Client: The target is the FAD-binding FR-type domain of Bordetella bronchiseptica flavohemoprotein: TGWRAFKVVRKTPESAEITSFYLAPADGGATPDYLPGQYVSVRVYVPELGLMQPRQYSLSEAPGMPGQLRISVKREAGSPAGMVSGTLHNRINEGDVLDVSPPQGDFTLD

The starting antibody Fv, with its heavy (HC) and light (LC) chains each numbered sequentially, is: VH: QVQLVQSGAEVKKPGASVKVSCKASGYTFLNYAMEWVRQAPRQGLEWMGEILPLIEYTRLNQKFKDRVTMTRDTSTSTVYMELSSLRSEDTAVYYCARSTIRLGLDYWGQGTLVTVSS VL: DIVMTQTPLSLSVTPGQPASISCRSSQSLLNSNGNTYFYWYLHKPGQPPQLLIYEISNRASGVPDRFSGSGSGTDFTLKISRVEAEDVGVYYCMQGRGGSYTFGGGTKVEIK

Modelled complex:
């Protein structure tokens, strides 16, 4: 299906609104290569909707921790946008498993 | 032909430490987690924790977190589990097992008997 | 922590007859990604444990089709359609929700 299991190996609040999630493969495959500016889709079960909901998040480098993907998740207000970010912030912790897509997106150098 | 070969049996006194090794072969060592599970005499299986060798990330059963250290040596494809401040109730067979979240603990080492006696 | 309760504690089965083992979790094993990480293991005398079933119902490589798993949420069952002498051992269920693993207490299966 293209979705891969990743384990949350670190969850770091960066500000009141932004939390970083550090993700390592949990499926026996290698950490994917990616280019600056690419993003992944992350999907979670949203209890309020009773179904899986995907959202896209930009990849950033995980300084000092190679072999991982890092996403920064801004807590969004309202519905439906806030339901996924809210689930990630409030319900997903270190050791939990997320479905993550391959890195996507075109990249343009300046 | 995945293989996990563990170090030999150990006899220890209370208060000592033991370090058990688990050498992996037949697969890409850095891509899989390694789990540690023990079984005391006439008891069930008890998960102790895991290590992700690529990044040396560990997650430990809270029961053991102050007494267990897990490490690895990527050059020898070996993981280690060290249990300190041993008590008689730590007498058990200790297993390493490879894992992914989908398959669980799919290949197991042969087990290492650790006996703690005065 | 999630508690895994197996019943019965032991079974004595006539060769060729079916066997059924239940495992119940103290909370739903549905992971945040929609998967249920639930497994069955067999610990035969003199051998390390071996994986039988993963994700409720999938047989591991080399496991005979007389083994089948079923269930959902908190209630899971392992069935052996025709017990053979080689099936003797202790069966354990295991859950993998939330990045920690918990085994059931085990079910000893013997041939009578």
């Amino acid at each position: 299906t293209g979705w891969r299991a990743f384990k949350v190996v670190r969850k770091t609040p960066e500000s009141a609104e932004i939390t970083s999630f550090y993700l390592a493969p949990a499926d026996g495959g290698a950490t994917p290569d990616y280019l600056p500016g690419q993003y992944v889709s992350v999907r979670v079960y949203v209890p309020e909707l009773g179904l899986m909901q995907p959202r896209q998040y930009s990849l950033s480098e995980a300084p000092g921790m190679p072999g991982q993907l890092r996403i920064s998740v801004k807590r969004e207000a309202g519905s439906p946008a806030g339901m996924v970010s809210g689930t990630l912030h409030n319900r997903i912790n270190e050791g939990d498993v997320l479905d993550v897509s391959p890195p996507q997106g075109d990249f343009t150098l300046d | 032909q995945v293989q996990l070969v563990q170090s030999g049996a150990e006899v220890k006194k209370p208060g000592a430490s033991v370090k058990v090794s688990c050498k992996a072969s037949g697969y890409t060592f850095l891509n899989y987690a390694m789990e540690w599970v023990r079984q005391a005499p006439r008891q069930g299986l008890e998960w102790m924790g895991e290590i992700l060798p690529l990044i040396e990330y560990t997650r430990l059963n809270q029961k053991f977190k102050d007494r267990v250290t897990m490490t690895r040596d990527t050059s020898t494809s070996t993981v280690y589990m060290e249990l300190s401040s041993l008590r008689s109730e730590d007498t058990a067979v200790y297993y390493c097992a490879r894992s992914t979240i989908r398959l669980g603990l799919d290949y197991w080492g042969q087990g290492t008997l650790v006996t703690v006696s005065s | 922590d999630i508690v895994m309760t197996q019943t019965p504690l032991s079974l004595s089965v006539t060769p060729g007859q079916p066997a059924s083992i239940s495992c119940r979790s103290s909370q739903s094993l549905l992971n945040s990604n929609g998967n249920t990480y639930f497994y069955w293991y067999l610990h035969k005398p003199g051998q390390p444990p071996q994986l039988l079933i993963y994700e409720i119902s999938n047989r591991a490589s080399g496991v005979p089709d007389r083994f089948s798993g079923s269930g959902s949420g908190t209630d899971f069952t392992l069935k052996i359609s025709r017990v053979e002498a080689e099936d003797v051992g202790v069966y354990y269920c295991m859950q993998g929700r939330g990045g920690s693993y918990t085994f059931g207490g085990g079910t000893k299966v013997e041939i009578k």

None of these binders has been made or tested, so structures and outcomes alike are predictions.

Would the first trial, HC Y57F/LC N31F, disrupt binding?

Consultant: Yes, predicted binding is severely disrupted. In the parent, HC Y57 in CDR-H2 rests against target V9, and LC N31 in CDR-L1 hydrogen-bonds to the backbone of target V97. Phenylalanine's side chain cannot make that bond, but the variant has no reliable bound structure, and either mutation could be responsible.

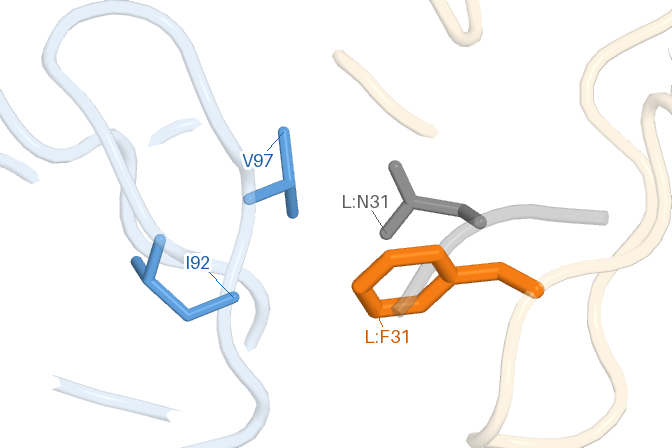
LC N31F is overlaid on the parent's pose near target I92 and V97, with the old side chain gray, the new one orange and target residues blue. Each close-up shows one of several predicted models, with close polar atoms joined by dashes; some don't hold up in repeat predictions, and the text doesn't count them.

Client: True or false: LC G99K would outperform the parent.

Consultant: False, it is predicted to underperform badly. LC G99 in CDR-L3 pairs its backbone with that of target G95, and the lysine variant cannot be placed with confidence. Such a close approach may leave no room for a long side chain.

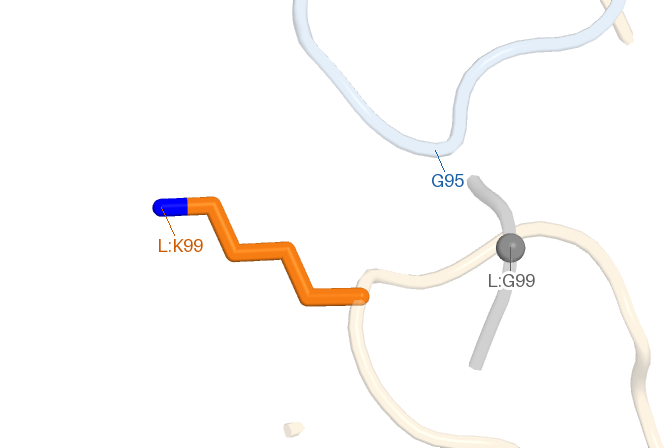
LC G99K is overlaid on the parent's pose beside target G95.

Client: Tell me what HC L54E/LC S32Y does to affinity.

Consultant: It lowers predicted affinity sharply. HC L54 in CDR-H2 lies against target G67, while LC S32 in CDR-L1 hydrogen-bonds to the backbones of target Y45 and V97. No dependable complex emerges. Either the added charge or the added bulk could be the cause, and this trial cannot separate them.

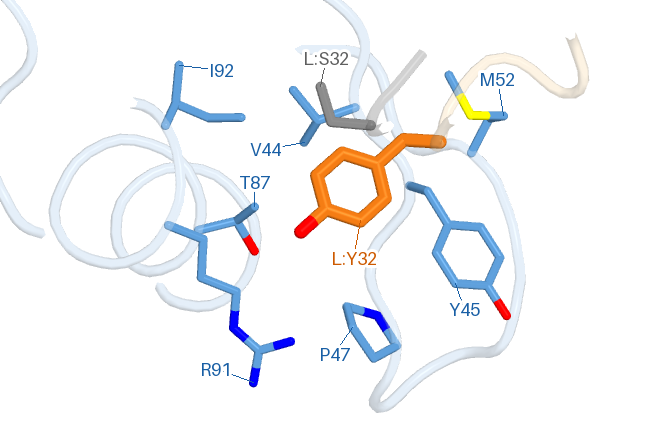
LC S32Y is overlaid on the parent's pose among target residues including Y45, P47, R91 and I92.

Client: Does HC N31G do anything to binding at all?

Consultant: Yes, it weakens predicted binding. HC N31 in CDR-H1 hydrogen-bonds to the backbone of target G28 and nestles against G28 and G29. Glycine bonds to G28 through its own backbone but loses the packing, which suggests that the side chain's fit against this loop matters.

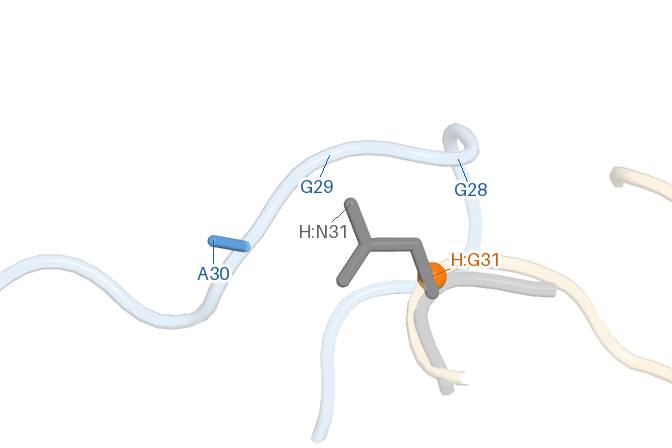
HC N31G is shown with target G28, G29 and A30.

Client: Does LC G98A/S100L leave binding unchanged?

Consultant: No, predicted binding goes up, and this variant becomes the parent. In CDR-L3, LC G98 grazes target G95 and D96, and alanine adds only a brush with E94. LC position 100 has no lasting target contact before or after. Elsewhere, HC Y57 gains packing and a hydrogen bond with target E94. The benefit may be indirect, perhaps through loop shape, and neither mutation can take sole credit.

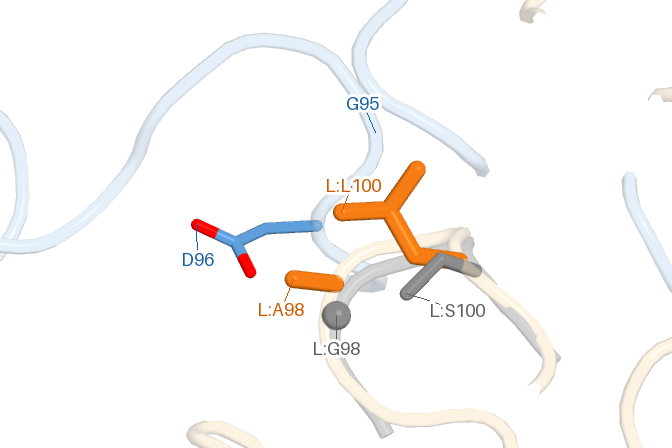
LC G98A/S100L is shown with target G95 and D96.

Client: State whether HC Y32Q/LC Y37I is favorable or unfavorable for binding.

Consultant: It is predicted to be highly unfavorable. HC Y32 in CDR-H1 leans on target G28, and LC Y37 in CDR-L1 just reaches target V97. With both rings gone, the binding mode is uncertain. The tyrosines may support their own loops as well as meeting the target.

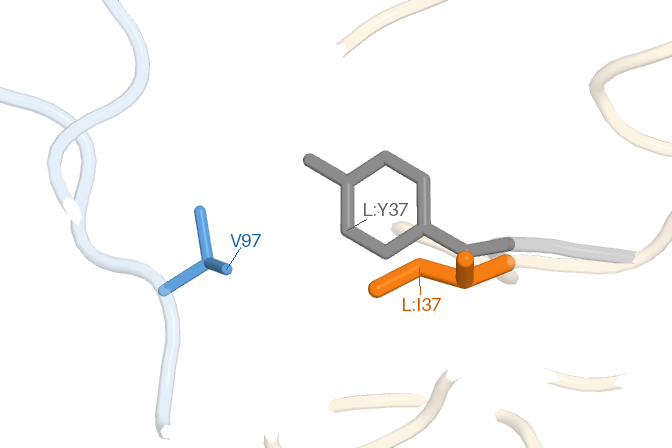
LC Y37I is overlaid on the parent's pose near target V97.

Client: Would HC L54D/LC A98G disrupt binding?

Consultant: Yes, modelled binding is far worse. The variant puts an acid where HC L54 meets target G67, removes the LC methyl group near target E94 to D96, and has no trustworthy pose. Both acids at HC 54 accompany large losses, hinting that the site prefers a nonpolar residue, but each comes with a second mutation.

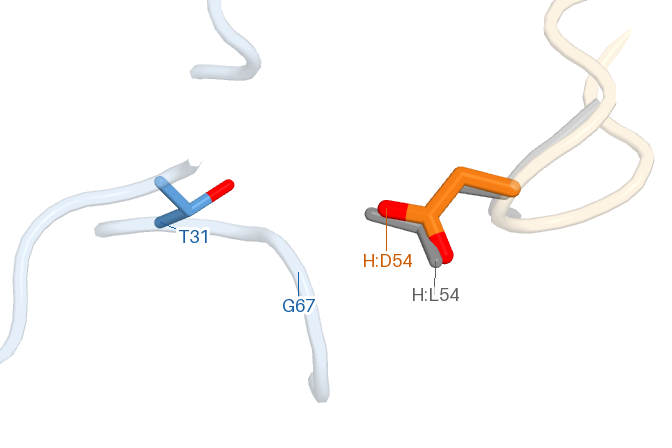
HC L54D is overlaid on the parent's pose near target T31 and G67.

Client: True or false: HC Y57R would outperform the parent.

Consultant: False, it is expected to fall far short. HC Y57 lies against target V9 and E94 and hydrogen-bonds to E94. Arginine might seem a natural partner for that glutamate, yet it yields no convincing complex. The ring's fit probably matters more here than an opposite charge.

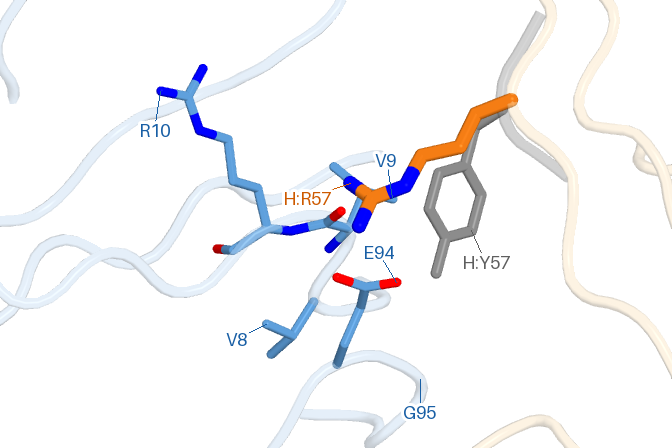
HC Y57R is overlaid on the parent's pose near target V8, V9, R10, E94 and G95.

Client: Tell me what LC G96Y does to affinity.

Consultant: It raises predicted affinity, and joins LC G98A/S100L in the parent. The CDR-L3 glycine has no stable target contact, whereas tyrosine packs against target K7 and V97 and hydrogen-bonds to the backbone of G95. It seems to fill unused space, with a ring suited to valine and to lysine's hydrocarbon stem. LC N33 also gains packing and a backbone bond with target V97, while LC N31 loses its bond there and HC Y57 loses its packing against target E94.

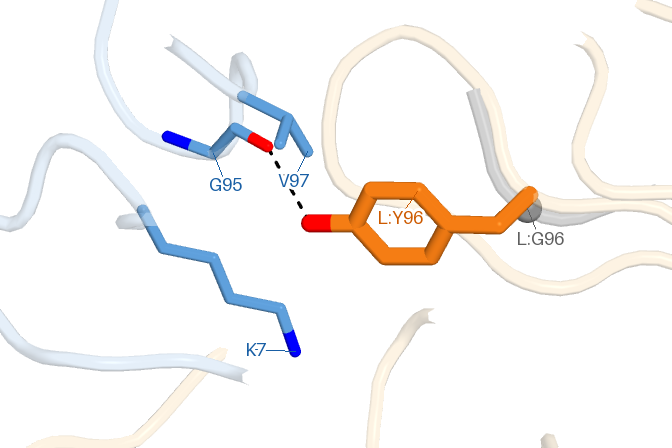
LC G96Y is shown with target K7, G95 and V97.

Client: Does HC E50Q do anything to binding at all?

Consultant: Yes, it greatly weakens computed binding. HC E50 in CDR-H2 forms a salt bridge with target K7, which glutamine reduces to a hydrogen bond. HC R59 also slips off target G95, though HC Y57 regains packing with target E94. Since glutamine is nearly the same size as glutamate, the missing charge is the likely cause.

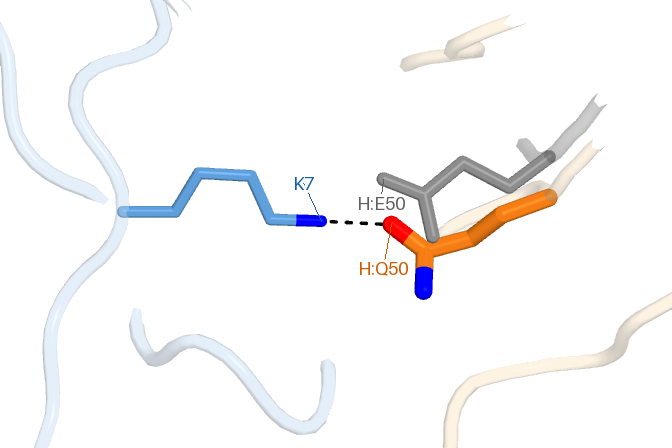
HC E50Q is shown with target K7.

Client: Does HC Y57L/LC G99N leave binding unchanged?

Consultant: No, predicted binding drops steeply. In this parent, HC Y57 contacts target V9 and hydrogen-bonds to E94, while LC G99 only skims target G95. Leucine's side chain cannot supply that bond, and asparagine may crowd the loop. Without a reliable structure, both explanations are tentative.

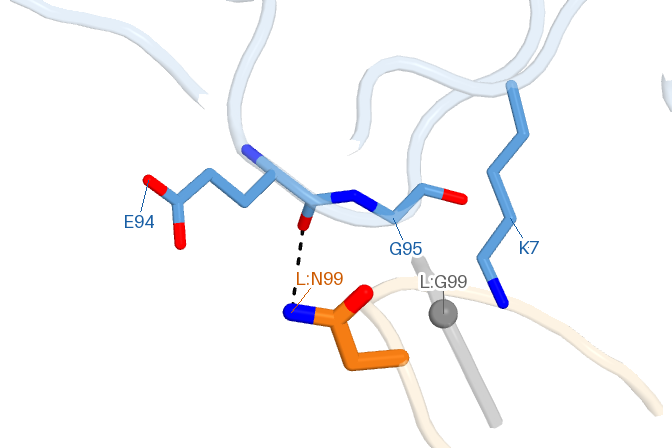
LC G99N is shown with target K7, E94 and G95.

Client: State whether HC Y57A/LC Y37R is favorable or unfavorable.

Consultant: Strongly unfavorable, by prediction. Alanine removes the HC ring that spans target V9 and E94. LC Y37 now sits against target V97, so arginine would bring a charge to a nonpolar contact. The variant has no well-defined pose, and the two effects cannot be separated.

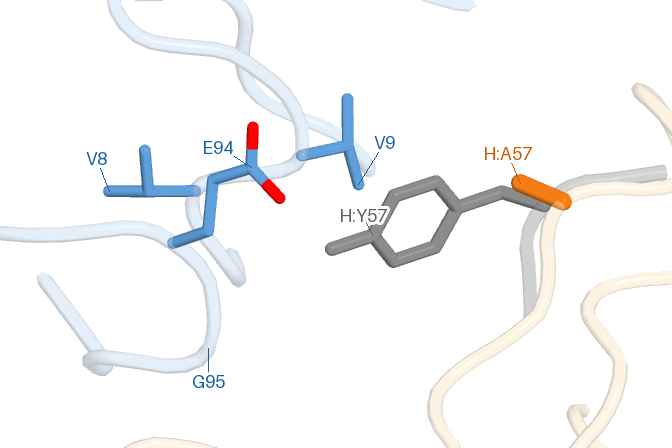
HC Y57A is overlaid on the parent's pose near target V8, V9, E94 and G95.

Client: Would LC S32A/G34R disrupt binding?

Consultant: Yes, a large loss is predicted. LC A32 keeps the backbone pairing with target Y45 but loses serine's hydrogen bond to target V97. Also in CDR-L1, R34 packs against target Y45 and M52, which glycine hardly reaches. HC I101 gains contact with target K7, but HC Y57 and R59 lose their hydrogen bond and salt bridge to target E94, and HC R59 leaves target G95. The lost polar contacts appear to outweigh the new packing.

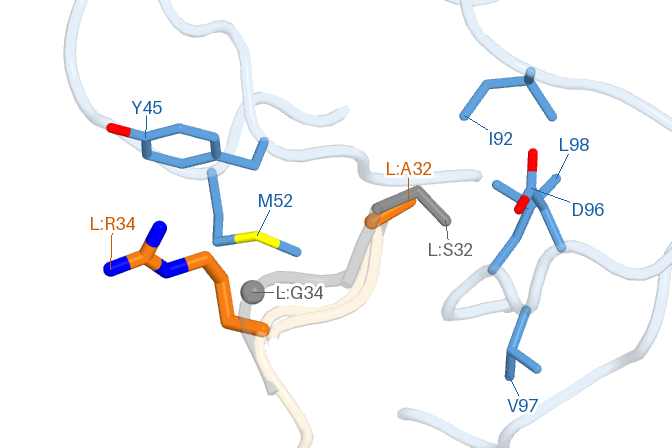
LC S32A/G34R is shown with target residues including Y45, M52 and V97.

Client: True or false: LC S32Y alone would outperform the parent.

Consultant: False, the two are predicted to roughly tie, so the parent stays. Tyrosine keeps the backbone bond with target Y45 and adds packing against P47, T87, R91 and I92. In exchange, LC positions 32 and 33 lose their bonds to target V97, and LC L30 loses its packing with target Y45. The changes seem to cancel. This points toward HC L54E as the problem in the earlier pair, although the parent has changed since.

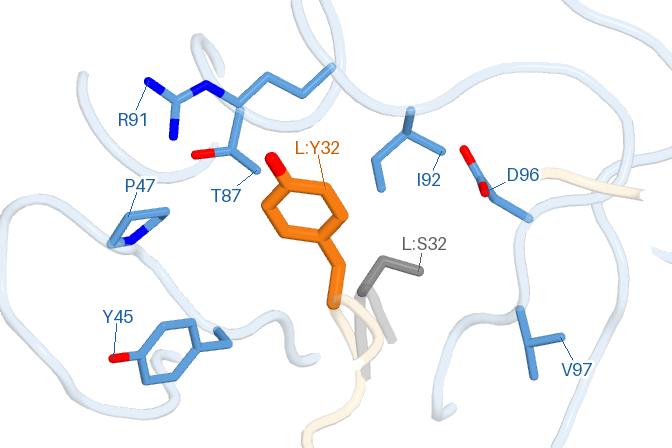
LC S32Y is shown with target residues including Y45, P47, T87, R91, I92 and V97.

Client: Tell me what HC Y32R/LC G34R does to affinity.

Consultant: It lowers expected affinity. LC R34 again reaches target Y45 and M52, and HC I101 again meets target K7. However, HC R32 only grazes target G28, where tyrosine packs, and HC N31 loses its hold on target G28 and G29. Release of that loop is a plausible cause, though LC G34R appears in two losing pairs and may contribute.

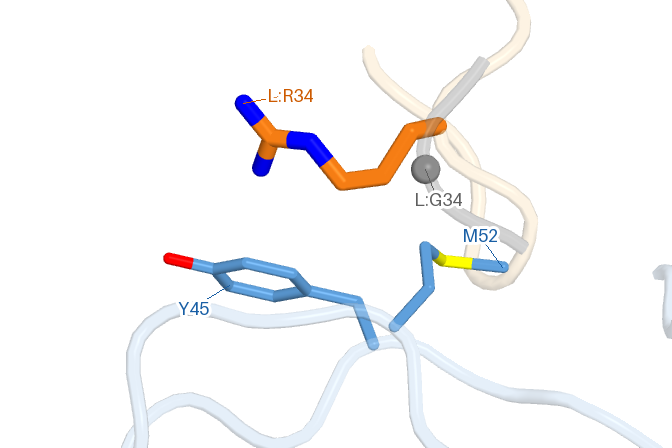
LC G34R is shown with target Y45 and M52.

Client: Does HC T100N do anything to binding at all?

Consultant: Not really, it is predicted to be about neutral and is not carried forward. Either residue at this CDR-H3 position rests against target D27, so both small polar side chains seem to fit. HC N31 gains contact with target A30 but loses its bond to target G28, and HC I101 loses its packing with target V97.

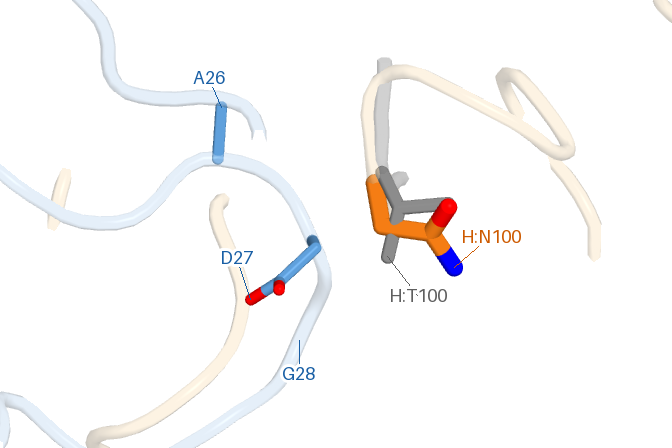
HC T100N is shown with target A26, D27 and G28.

Client: Which design is best overall?

Consultant: The one carrying LC G96Y/G98A/S100L, which has a confidently modelled interface and is predicted to bind far better than the start: VH: QVQLVQSGAEVKKPGASVKVSCKASGYTFLNYAMEWVRQAPRQGLEWMGEILPLIEYTRLNQKFKDRVTMTRDTSTSTVYMELSSLRSEDTAVYYCARSTIRLGLDYWGQGTLVTVSS VL: DIVMTQTPLSLSVTPGQPASISCRSSQSLLNSNGNTYFYWYLHKPGQPPQLLIYEISNRASGVPDRFSGSGSGTDFTLKISRVEAEDVGVYYCMQYRAGLYTFGGGTKVEIK

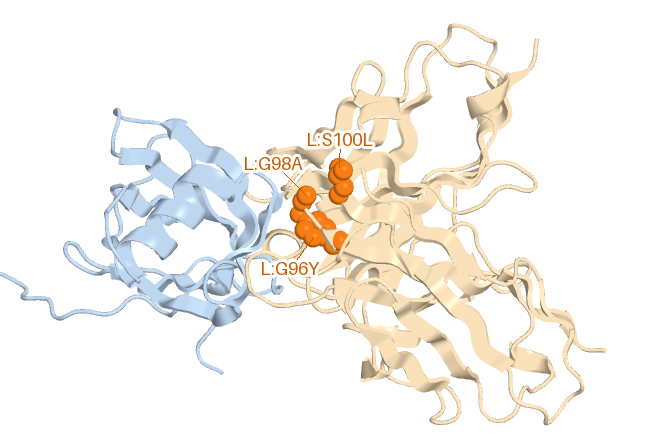
The final complex shows the target in pale blue and the binder in pale orange, with the LC G96Y/G98A/S100L side chains as orange spheres.

Client: What does this target want from a binder?

Consultant: The predictions favor a close fit around target K7, V9, E94, G95 and V97. That means an acid at HC 50 for K7, a tyrosine at LC 96 to cover K7 and V97 and bond to G95, and a tyrosine at HC 57 between V9 and E94, with HC R59 supplying a salt bridge to E94. LC A98 and L100 are favored as a pair.

Around that center, HC N31 and Y32 hold the target's G28 loop, HC L54 and I55 offer nonpolar surface to target G67, and HC I101 meets target A26 and V97. LC S32 and N33 bond to the target backbone, while LC Y37 rests on target V97. Tyrosine at LC 32 and asparagine at HC 100 are tolerated without predicted gain.

The predictions argue against neutralizing HC E50, trimming HC N31 to glycine, replacing HC Y57 or enlarging LC G99. On evidence from paired mutations only, they also disfavor acids at HC 54, replacing HC Y32 or LC Y37, and trading established polar contacts for extra packing at LC 34.